A nanobody against an anti-sigma factor antagonist from Kibdelosporangium phytohabitans

The nanobody covered a mostly helical face of the anti-sigma factor antagonist, where small hydrophobic side chains lay among polar and acidic ones, and extended onto the neighboring loops. All structures here were modeled, and every effect on binding is a prediction drawn from them.

Target sequence: MKQLLRIAAGQVRAAWVLSVAGEIDLSTVDQLDKAVVAAVNEAAGGLVVLDLTEVTFLSSNGMASLLQGNELAATAGIDVRVVVAASGAVRRALEITGLMEFLAIYPTLSDALTL

Starting nanobody sequence: QVQLQESGGGLVMTGGSLRLSCAVSGRTFGFFVFAWFRQAPGKEREFVSGMTLLRDLTYSADSVKDRFTISRDKTKNTVYLQMNSLKPEDTAVYYCAARPPRRGRGGSARERDYYWGQGTQVTVSS

Folding the sequences together gives this model.
């Protein structure tokens, strides 16, 4: 069976990193929500990184999920950084909708892991 | 003007339960998060449990995770904290808080980001 969304999680230096690949839409967004909550629970160092560089589609439901996860983590005292390539459809969608003002966006995982 | 009012606090024995309520009134347009915090004597205010309002995503601090549950009733504009298996360490003033999404990049939500209730005392005796 072909998975539309794949999420891998693990510690990288001081951060709990979620590596997200595929499509984030109404049919997959619950999977992302659960993964983000789990990451907030696992982030012993207080930092979660959402690596979206392999995301090929991000719907309005996905953007709402990112905002929700970001705000829930902030309420719990956990910092969230989001990796989106410097160009491309996902970055452009975040720019057009205004979500860049609410999310800590980095162009590479290396940048997001640098303090 | 936004007002949050907690109720349901009181004195309870170790092992007992309480349900706190937070009634929300006034201009609530744009609220995105509800949370419960608590402050014990001599300690800093600490996060207890929170939820987002769009998809009802919830998260609770490790110290209360399996004992406390945040929920809400959309029709009554009320947020709840169900507190089970109470311990003396849970003794504190409990605050309901709400906020819109933060403009700004990264970091924890700050106390000034929230609208706060007045607090309700919970005392857990041996």
């Amino acid at each position: 069976m072909k998975q539309l969304l794949r999420i891998a999680a693990g510690q990288v230096r001081a951060a709990w990193v979620l590596s997200v690949a595929g499509e984030i839409d109404l049919s997959t967004v619950d999977q992302l929500d659960k993964a983000v909550v789990a990451a907030v629970n696992e982030a012993a160092g207080g930092l979660v990184v959402l690596d979206l560089t392999e995301v090929t589609f991000l719907s309005s439901n996905g953007m709402a999920s990112l905002l929700q996860g970001n705000e829930l983590a902030a309420t719990a005292g956990i910092d969230v950084r989001v990796v989106v390539a410097a160009s491309g459809a996902v970055r452009r969608a975040l720019e057009i909708t205004g979500l860049m003002e609410f999310l800590a966006i980095y162009p590479t995982l290396s940048d997001a892991l640098t303090l | 003007q936004v007002q949050l009012q907690e109720s349901g606090g009181g004195l309870v024995m170790t092992g007992g339960s309480l349900r706190l309520s937070c009634a929300v009134s006034g201009r609530t347009f744009g609220f995105f998060v509800f949370a419960w915090f608590r402050q014990a004597p001599g300690k800093e205010r600490e996060f207890v449990s929170g939820m987002t309002l769009l998809r009802d995503l919830t998260y609770s601090a490790d110290s209360v995770k399996d004992r406390f549950t945040i929920s809400r009733d959309k029709t009554k504009n009320t947020v709840y904290l169900q507190m089970n298996s109470l311990k003396p360490e849970d003794t504190a003033v409990y605050y309901c808080a709400a906020r819109p999404p933060r403009r700004g990049r990264g970091g924890s939500a700050r106390e000034r980001d929230y609208y706060w209730g007045q607090g309700t005392q919970v005392t857990v005796s041996s």

Residues are numbered sequentially along each chain, without an antibody numbering scheme. At the start, the nanobody's CDR2 loop lay across the target helices carrying Asp30 to Asn41 and Ala64 to Ala76. CDR1 and framework Phe47 also met the second of these, while CDR3 ran from the target's Glu71 toward its Glu101 and Ala104. Each mutant was built from the best design so far and compared with it. All replacements were in the nanobody.

The first mutant changed Tyr59 to Phe in CDR2 and Ser108 to Pro in CDR3. It ranked better, and both replacements were kept. Phe59 lay against the target's Val40, Asn41, Leu72 and Ala76 just as tyrosine had, and Pro108 took over the serine's contact with target Gly77. Losing a hydroxyl may have suited that largely nonpolar patch, or proline may have stiffened CDR3, but the unchanged contacts did not settle it.

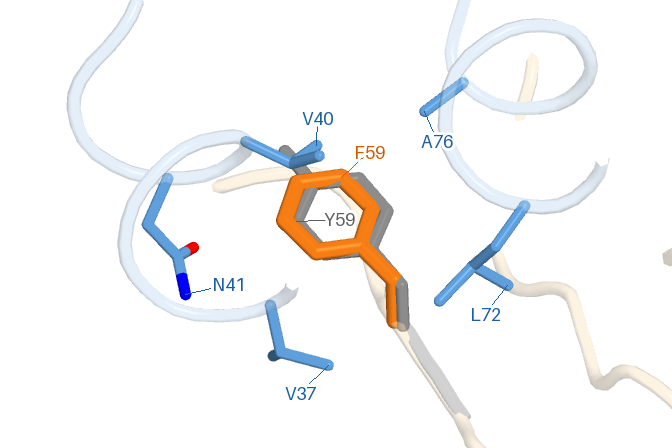
Tyr59 to Phe near target Val37, Val40, Asn41, Leu72 and Ala76, with the old side chain in gray, the new one in orange and target residues in blue. Each close-up shows one of several predicted models, with close polar atoms joined by dashes; some don't hold up in repeat predictions, and the text doesn't count them.

With Leu57 to Val in CDR2 and Arg103 to Ser in CDR3, predicted binding was greatly reduced. The shorter valine still met the target's Asp33, Gln68 and Leu72 but no longer reached Val37. Serine gave up the arginine's salt bridge to target Glu101 and only grazed Phe102. Next door, the nanobody's Arg102 lost its salt bridge to target Glu71. Lost charge pairing was a plausible cause, though the valine could have contributed. Neither replacement was kept.

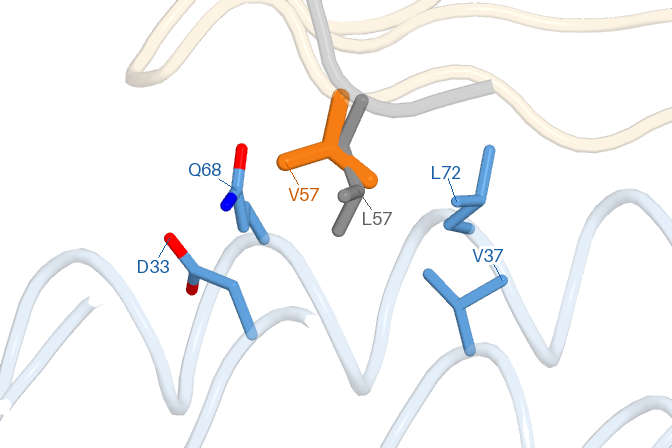
Leu57 to Val near target Asp33, Val37, Gln68 and Leu72.

Phe32 to Tyr in CDR1, Met51 to Tyr in CDR2 and Pro108 to Asp together ranked worse and were dropped. Phe32 had rested on the target's Leu67, Gln68 and Glu71, whereas tyrosine found no stable partner. Position 51 stayed at the fringe of target Leu72, and the nanobody's Leu57 slipped off Val37 and Leu72. Asp108 still met target Gly77, but it brought a negative charge to an already acidic surface, which may have been unfavorable.

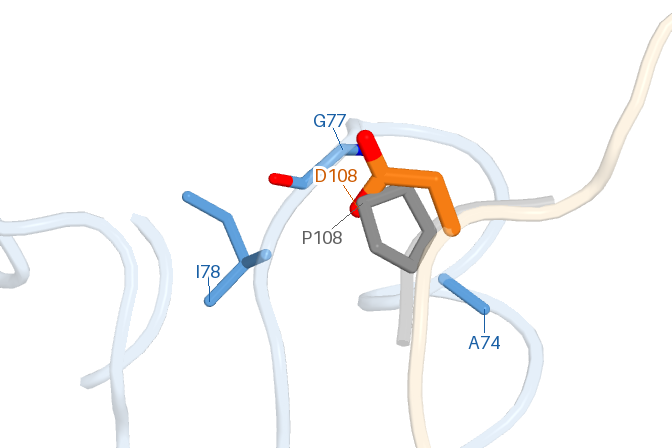
Pro108 to Asp near target Ala74, Gly77 and Ile78.

The next mutant paired Leu54 to Pro in CDR2 with Gly106 to Thr in CDR3. Predicted binding improved, making this the best design so far. Proline kept the leucine's contact with target Gln68, and threonine settled against target Ala104, which glycine had only brushed. The nanobody's Thr52 and Leu53 gained backbone hydrogen bonds to Gln68, while Arg55 lost its own. A better-shaped CDR2 turn or the added CDR3 contact could each have explained the gain.

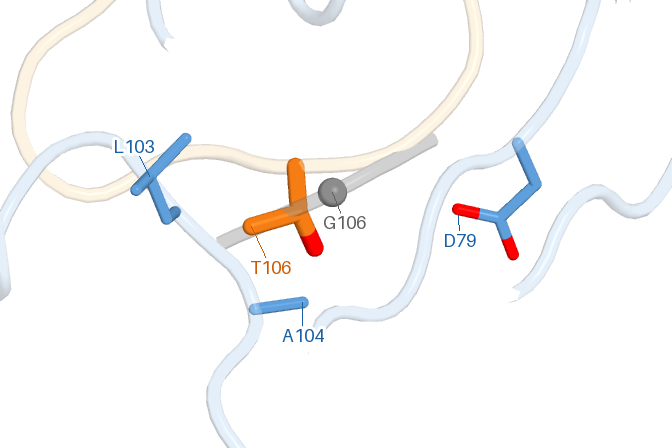
Gly106 to Thr near target Asp79, Leu103 and Ala104.

Gly50 to Ser and Phe59 to Pro, both in CDR2, ranked far worse and were discarded. Gly50 had sat at the edge of target Leu72, and Phe59 had covered the patch from Val40 to Ala76. The mutant could not be placed reliably on the target, so its contacts were unknown. Proline lacks a backbone NH and may have disrupted the strand supporting CDR2, or serine may have crowded a tight space.

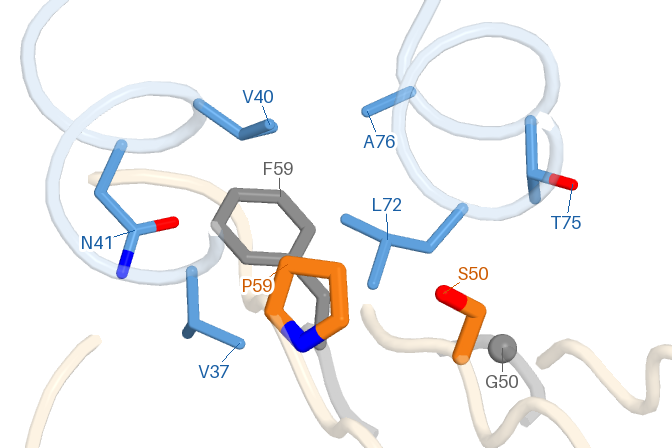
Phe59 to Pro and Gly50 to Ser near target Val37, Val40, Asn41, Leu72, Thr75 and Ala76.

Changing Phe59 to Tyr, along with Pro101 to Val and Gly107 to Thr in CDR3, sharply reduced predicted binding. Tyr59 kept the same partners, Val101 met the target's Leu67, Glu71 and Phe102 as proline had, and position 107 stayed peripheral. The main losses came elsewhere: the nanobody's Val33, Phe47 and Thr52 loosened from target Thr75, Ala76 and Gln68, respectively. Proline and glycine strongly influence backbone shape, so replacing them may have altered how the nanobody sat. The mutant was set aside.

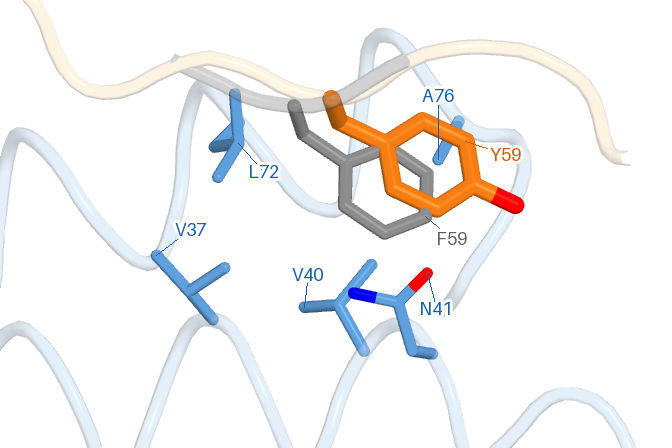
Phe59 to Tyr near target Val37, Val40, Asn41, Leu72 and Ala76.

A mutant carrying Phe32 to Ser and, in CDR3, Arg102 to Lys ranked far worse and was not pursued. Phe32 by then had no lasting target contact, while serine touched target Glu71. Lys102 preserved the backbone hydrogen bond to Glu71 and met target Ala74, but did not form the arginine's salt bridge. The nanobody's Pro101 also came away from Leu67 and Glu71, suggesting that this part of CDR3 was less well seated.

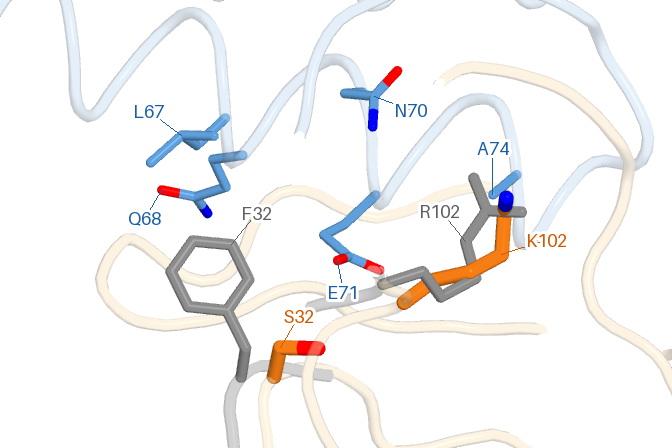
Arg102 to Lys and Phe32 to Ser near target Leu67, Gln68, Asn70, Glu71 and Ala74.

Predicted binding was much reduced by Gly107 to Pro with Tyr114 to His, both in CDR3, and neither was retained. The glycine had only skimmed the target's Ala74 and Asp79, and the tyrosine its Thr75. No dependable bound arrangement emerged for the mutant. Such light contacts hardly explained the result, but the loop may have needed backbone angles at 107 that glycine adopts easily.

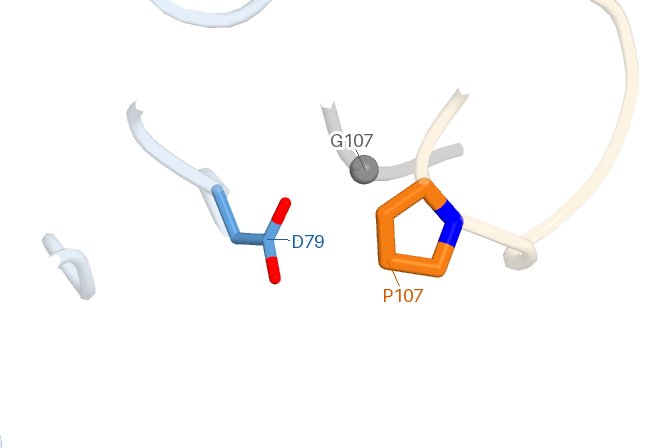
Gly107 to Pro near target Asp79.

Phe29 to Ser and Phe32 to Tyr in CDR1 were then combined with Phe59 to Ser. The mutant ranked better and became the best design so far. Neither CDR1 position held a consistent target contact before or after. Ser59 gave up the target's Val40 and Ala76, stayed against Leu72 and formed a hydrogen bond with Asn41, whose amide is a natural partner for a hydroxyl. The nanobody's Arg55 also regained its backbone bond to target Gln68. An aromatic ring was evidently dispensable at 59, although the gain could not be assigned to one replacement.

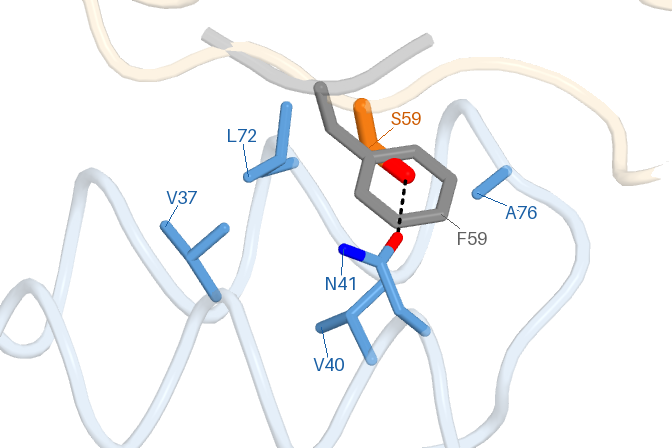
Phe59 to Ser near target Val37, Val40, Asn41, Leu72 and Ala76.

Pro101 to His with Arg102 to Lys ranked far worse, and both were dropped. Histidine kept the target's Leu67 and Glu71 but lost Phe102, and the nanobody's Thr52 weakened its hold on target Gln68. This time Lys102 retained the salt bridge as well as the backbone bond to Glu71, so a missing bridge could not explain both Lys102 mutants. Here, polar histidine may have fitted the hydrophobic spot less well than compact proline.

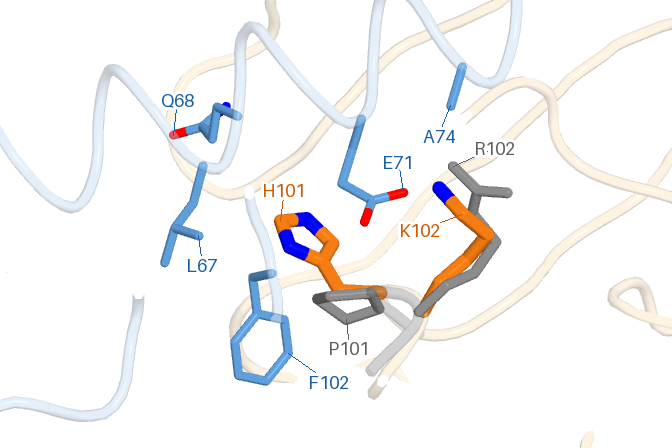
Pro101 to His and Arg102 to Lys near target Leu67, Gln68, Glu71, Ala74 and Phe102.

For Phe31 to Tyr in CDR1, Arg55 to Lys in CDR2 and Tyr114 to Arg, predicted binding was strongly reduced. Tyr31 still lay on the target's Ala64, Leu67 and Gln68, and Lys55 kept the salt bridges to Asp30 and Asp33. Arg114, however, lost the hydrogen bond that tyrosine by then made to target Thr75, and the nanobody's Pro108 and Ala109 lost side-chain contact with Asp79 and Ala74. The damage may therefore have lain in CDR3. None of the replacements was kept.

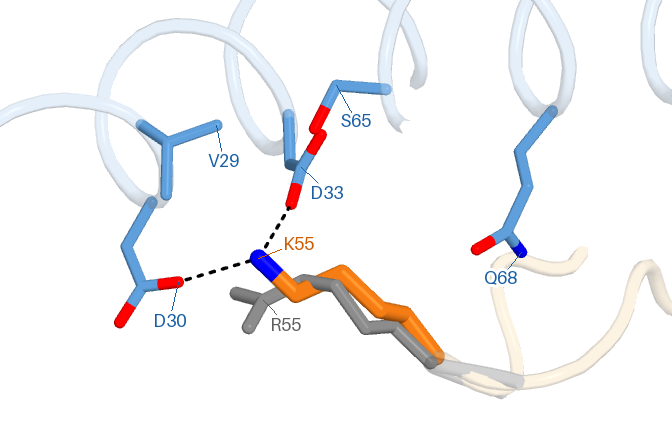
Arg55 to Lys near target Val29, Asp30, Asp33, Ser65 and Gln68.

Phe31 to Leu and Arg102 to Ser gave a mutant that ranked worse and was discarded. Leucine left the target's Ala64, Leu67 and Gln68, while the nanobody's Tyr32 moved onto Leu67, Gln68 and Glu71, perhaps partly compensating. Uncharged Ser102 kept the backbone bond to Glu71 but could not form a salt bridge. The nanobody's Tyr114 also lost its bond to target Thr75.

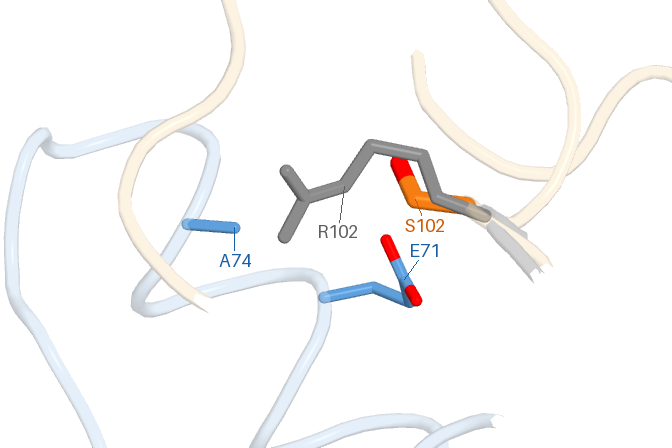
Arg102 to Ser near target Glu71 and Ala74.

Arg55 to Ser together with Ser59 to Gly greatly reduced predicted binding, leaving the best design so far as it was. Ser55 hydrogen-bonded to target Gln68 but lost the salt bridges to Asp30 and Asp33. Gly59, with no side chain, lost the bond to target Asn41 and most of its contact with Leu72. The nanobody shifted on the target, as might be expected once CDR2 had lost these polar links to one helix.

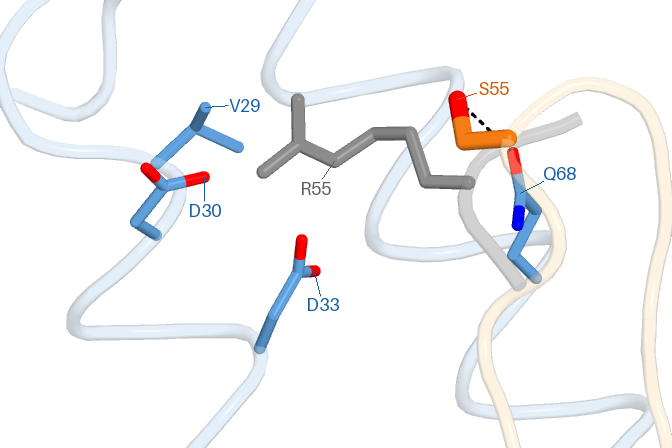
Arg55 to Ser near target Val29, Asp30, Asp33 and Gln68.

Another mutant combined Phe31 to Ile with Arg99 to Lys in CDR3. It ranked far worse and was not carried forward. Like leucine, isoleucine did not hold the phenylalanine's place on the target. Arg99 had formed a salt bridge with target Glu71 and hydrogen bonds to its backbone and to Thr75. Lysine kept only the salt bridge, probably because a single amino group cannot span partners as arginine's broad guanidinium can. The nanobody's Arg102 lost its bridge to Glu71 too.

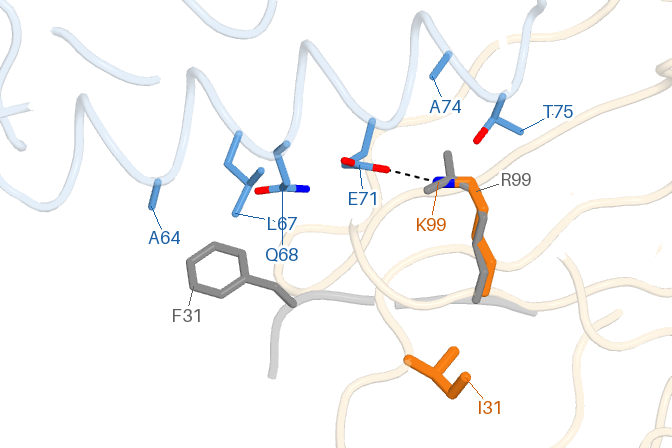
Arg99 to Lys and Phe31 to Ile near target Ala64, Leu67, Gln68, Glu71, Ala74 and Thr75.

With Leu53 to His in CDR2, Arg55 to His and Pro101 to His, predicted binding was much reduced, and the mutant was dropped. His53 lost the backbone bond to target Gln68, and the nanobody's Thr52 lost part of its bonding there. His55 hydrogen-bonded to the target's Asp33 and Gln68 but made no salt bridges, consistent with histidine being mostly neutral. His101 kept all the proline's partners this time, so the visible losses centered on CDR2.

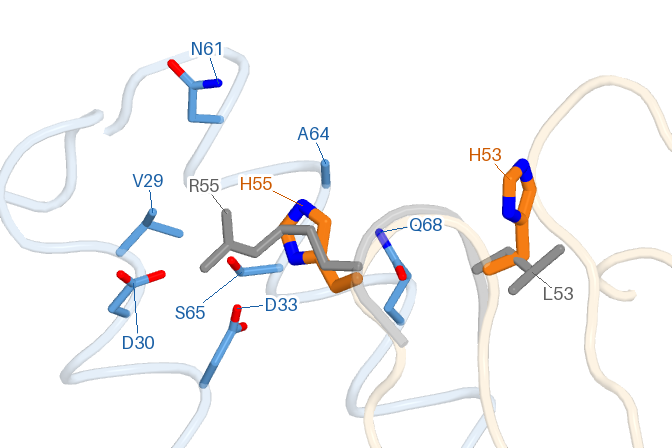
Arg55 to His and Leu53 to His near target Val29, Asp30, Asp33, Asn61, Ala64, Ser65 and Gln68.

The best design overall carried Phe29 to Ser, Phe32 to Tyr, Leu54 to Pro, Tyr59 to Ser, Gly106 to Thr and Ser108 to Pro. It ranked far better than the starting nanobody, and its interface was modeled with confidence.

Final nanobody sequence: QVQLQESGGGLVMTGGSLRLSCAVSGRTSGFYVFAWFRQAPGKEREFVSGMTLPRDLTSSADSVKDRFTISRDKTKNTVYLQMNSLKPEDTAVYYCAARPPRRGRTGPARERDYYWGQGTQVTVSS

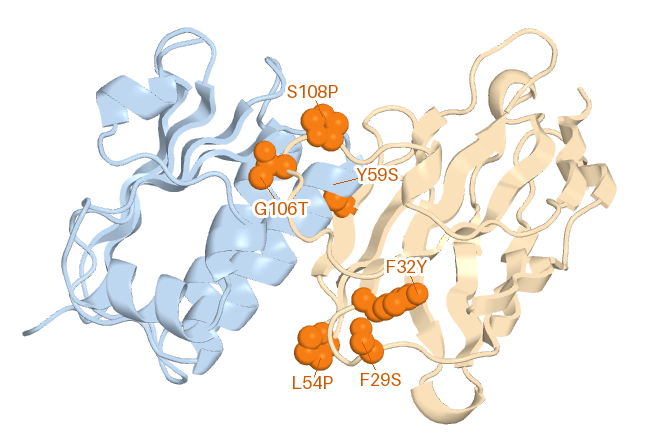
The final complex, with the target in pale blue, the nanobody in pale orange and side chains that differ from the start as orange spheres.

The predictions favored a binder that met this target's acidic residues with arginines: Arg55 for Asp30 and Asp33, Arg99 and Arg102 for Glu71, and Arg103 for Glu101. They also favored a CDR2 shape that let Thr52, Leu53 and Arg55 hydrogen-bond to target Gln68, with Pro54 alongside. Hydrophobic contact came from Phe31 and Pro101 around target Leu67, and from Val33 and Phe47 at the helix end bearing Thr75, where Tyr114 added a hydrogen bond. Small side chains suited the margins, with Ser59 at target Asn41, Thr106 at Ala104 and Pro108 at Gly77.

The changes to avoid, by these predictions, were replacing the interface arginines, even with lysine, putting an aliphatic residue at 31 or proline at 59, and giving up Pro101, Gly107 or Tyr114. Every mutant combined replacements, so each of these preferences remained an inference.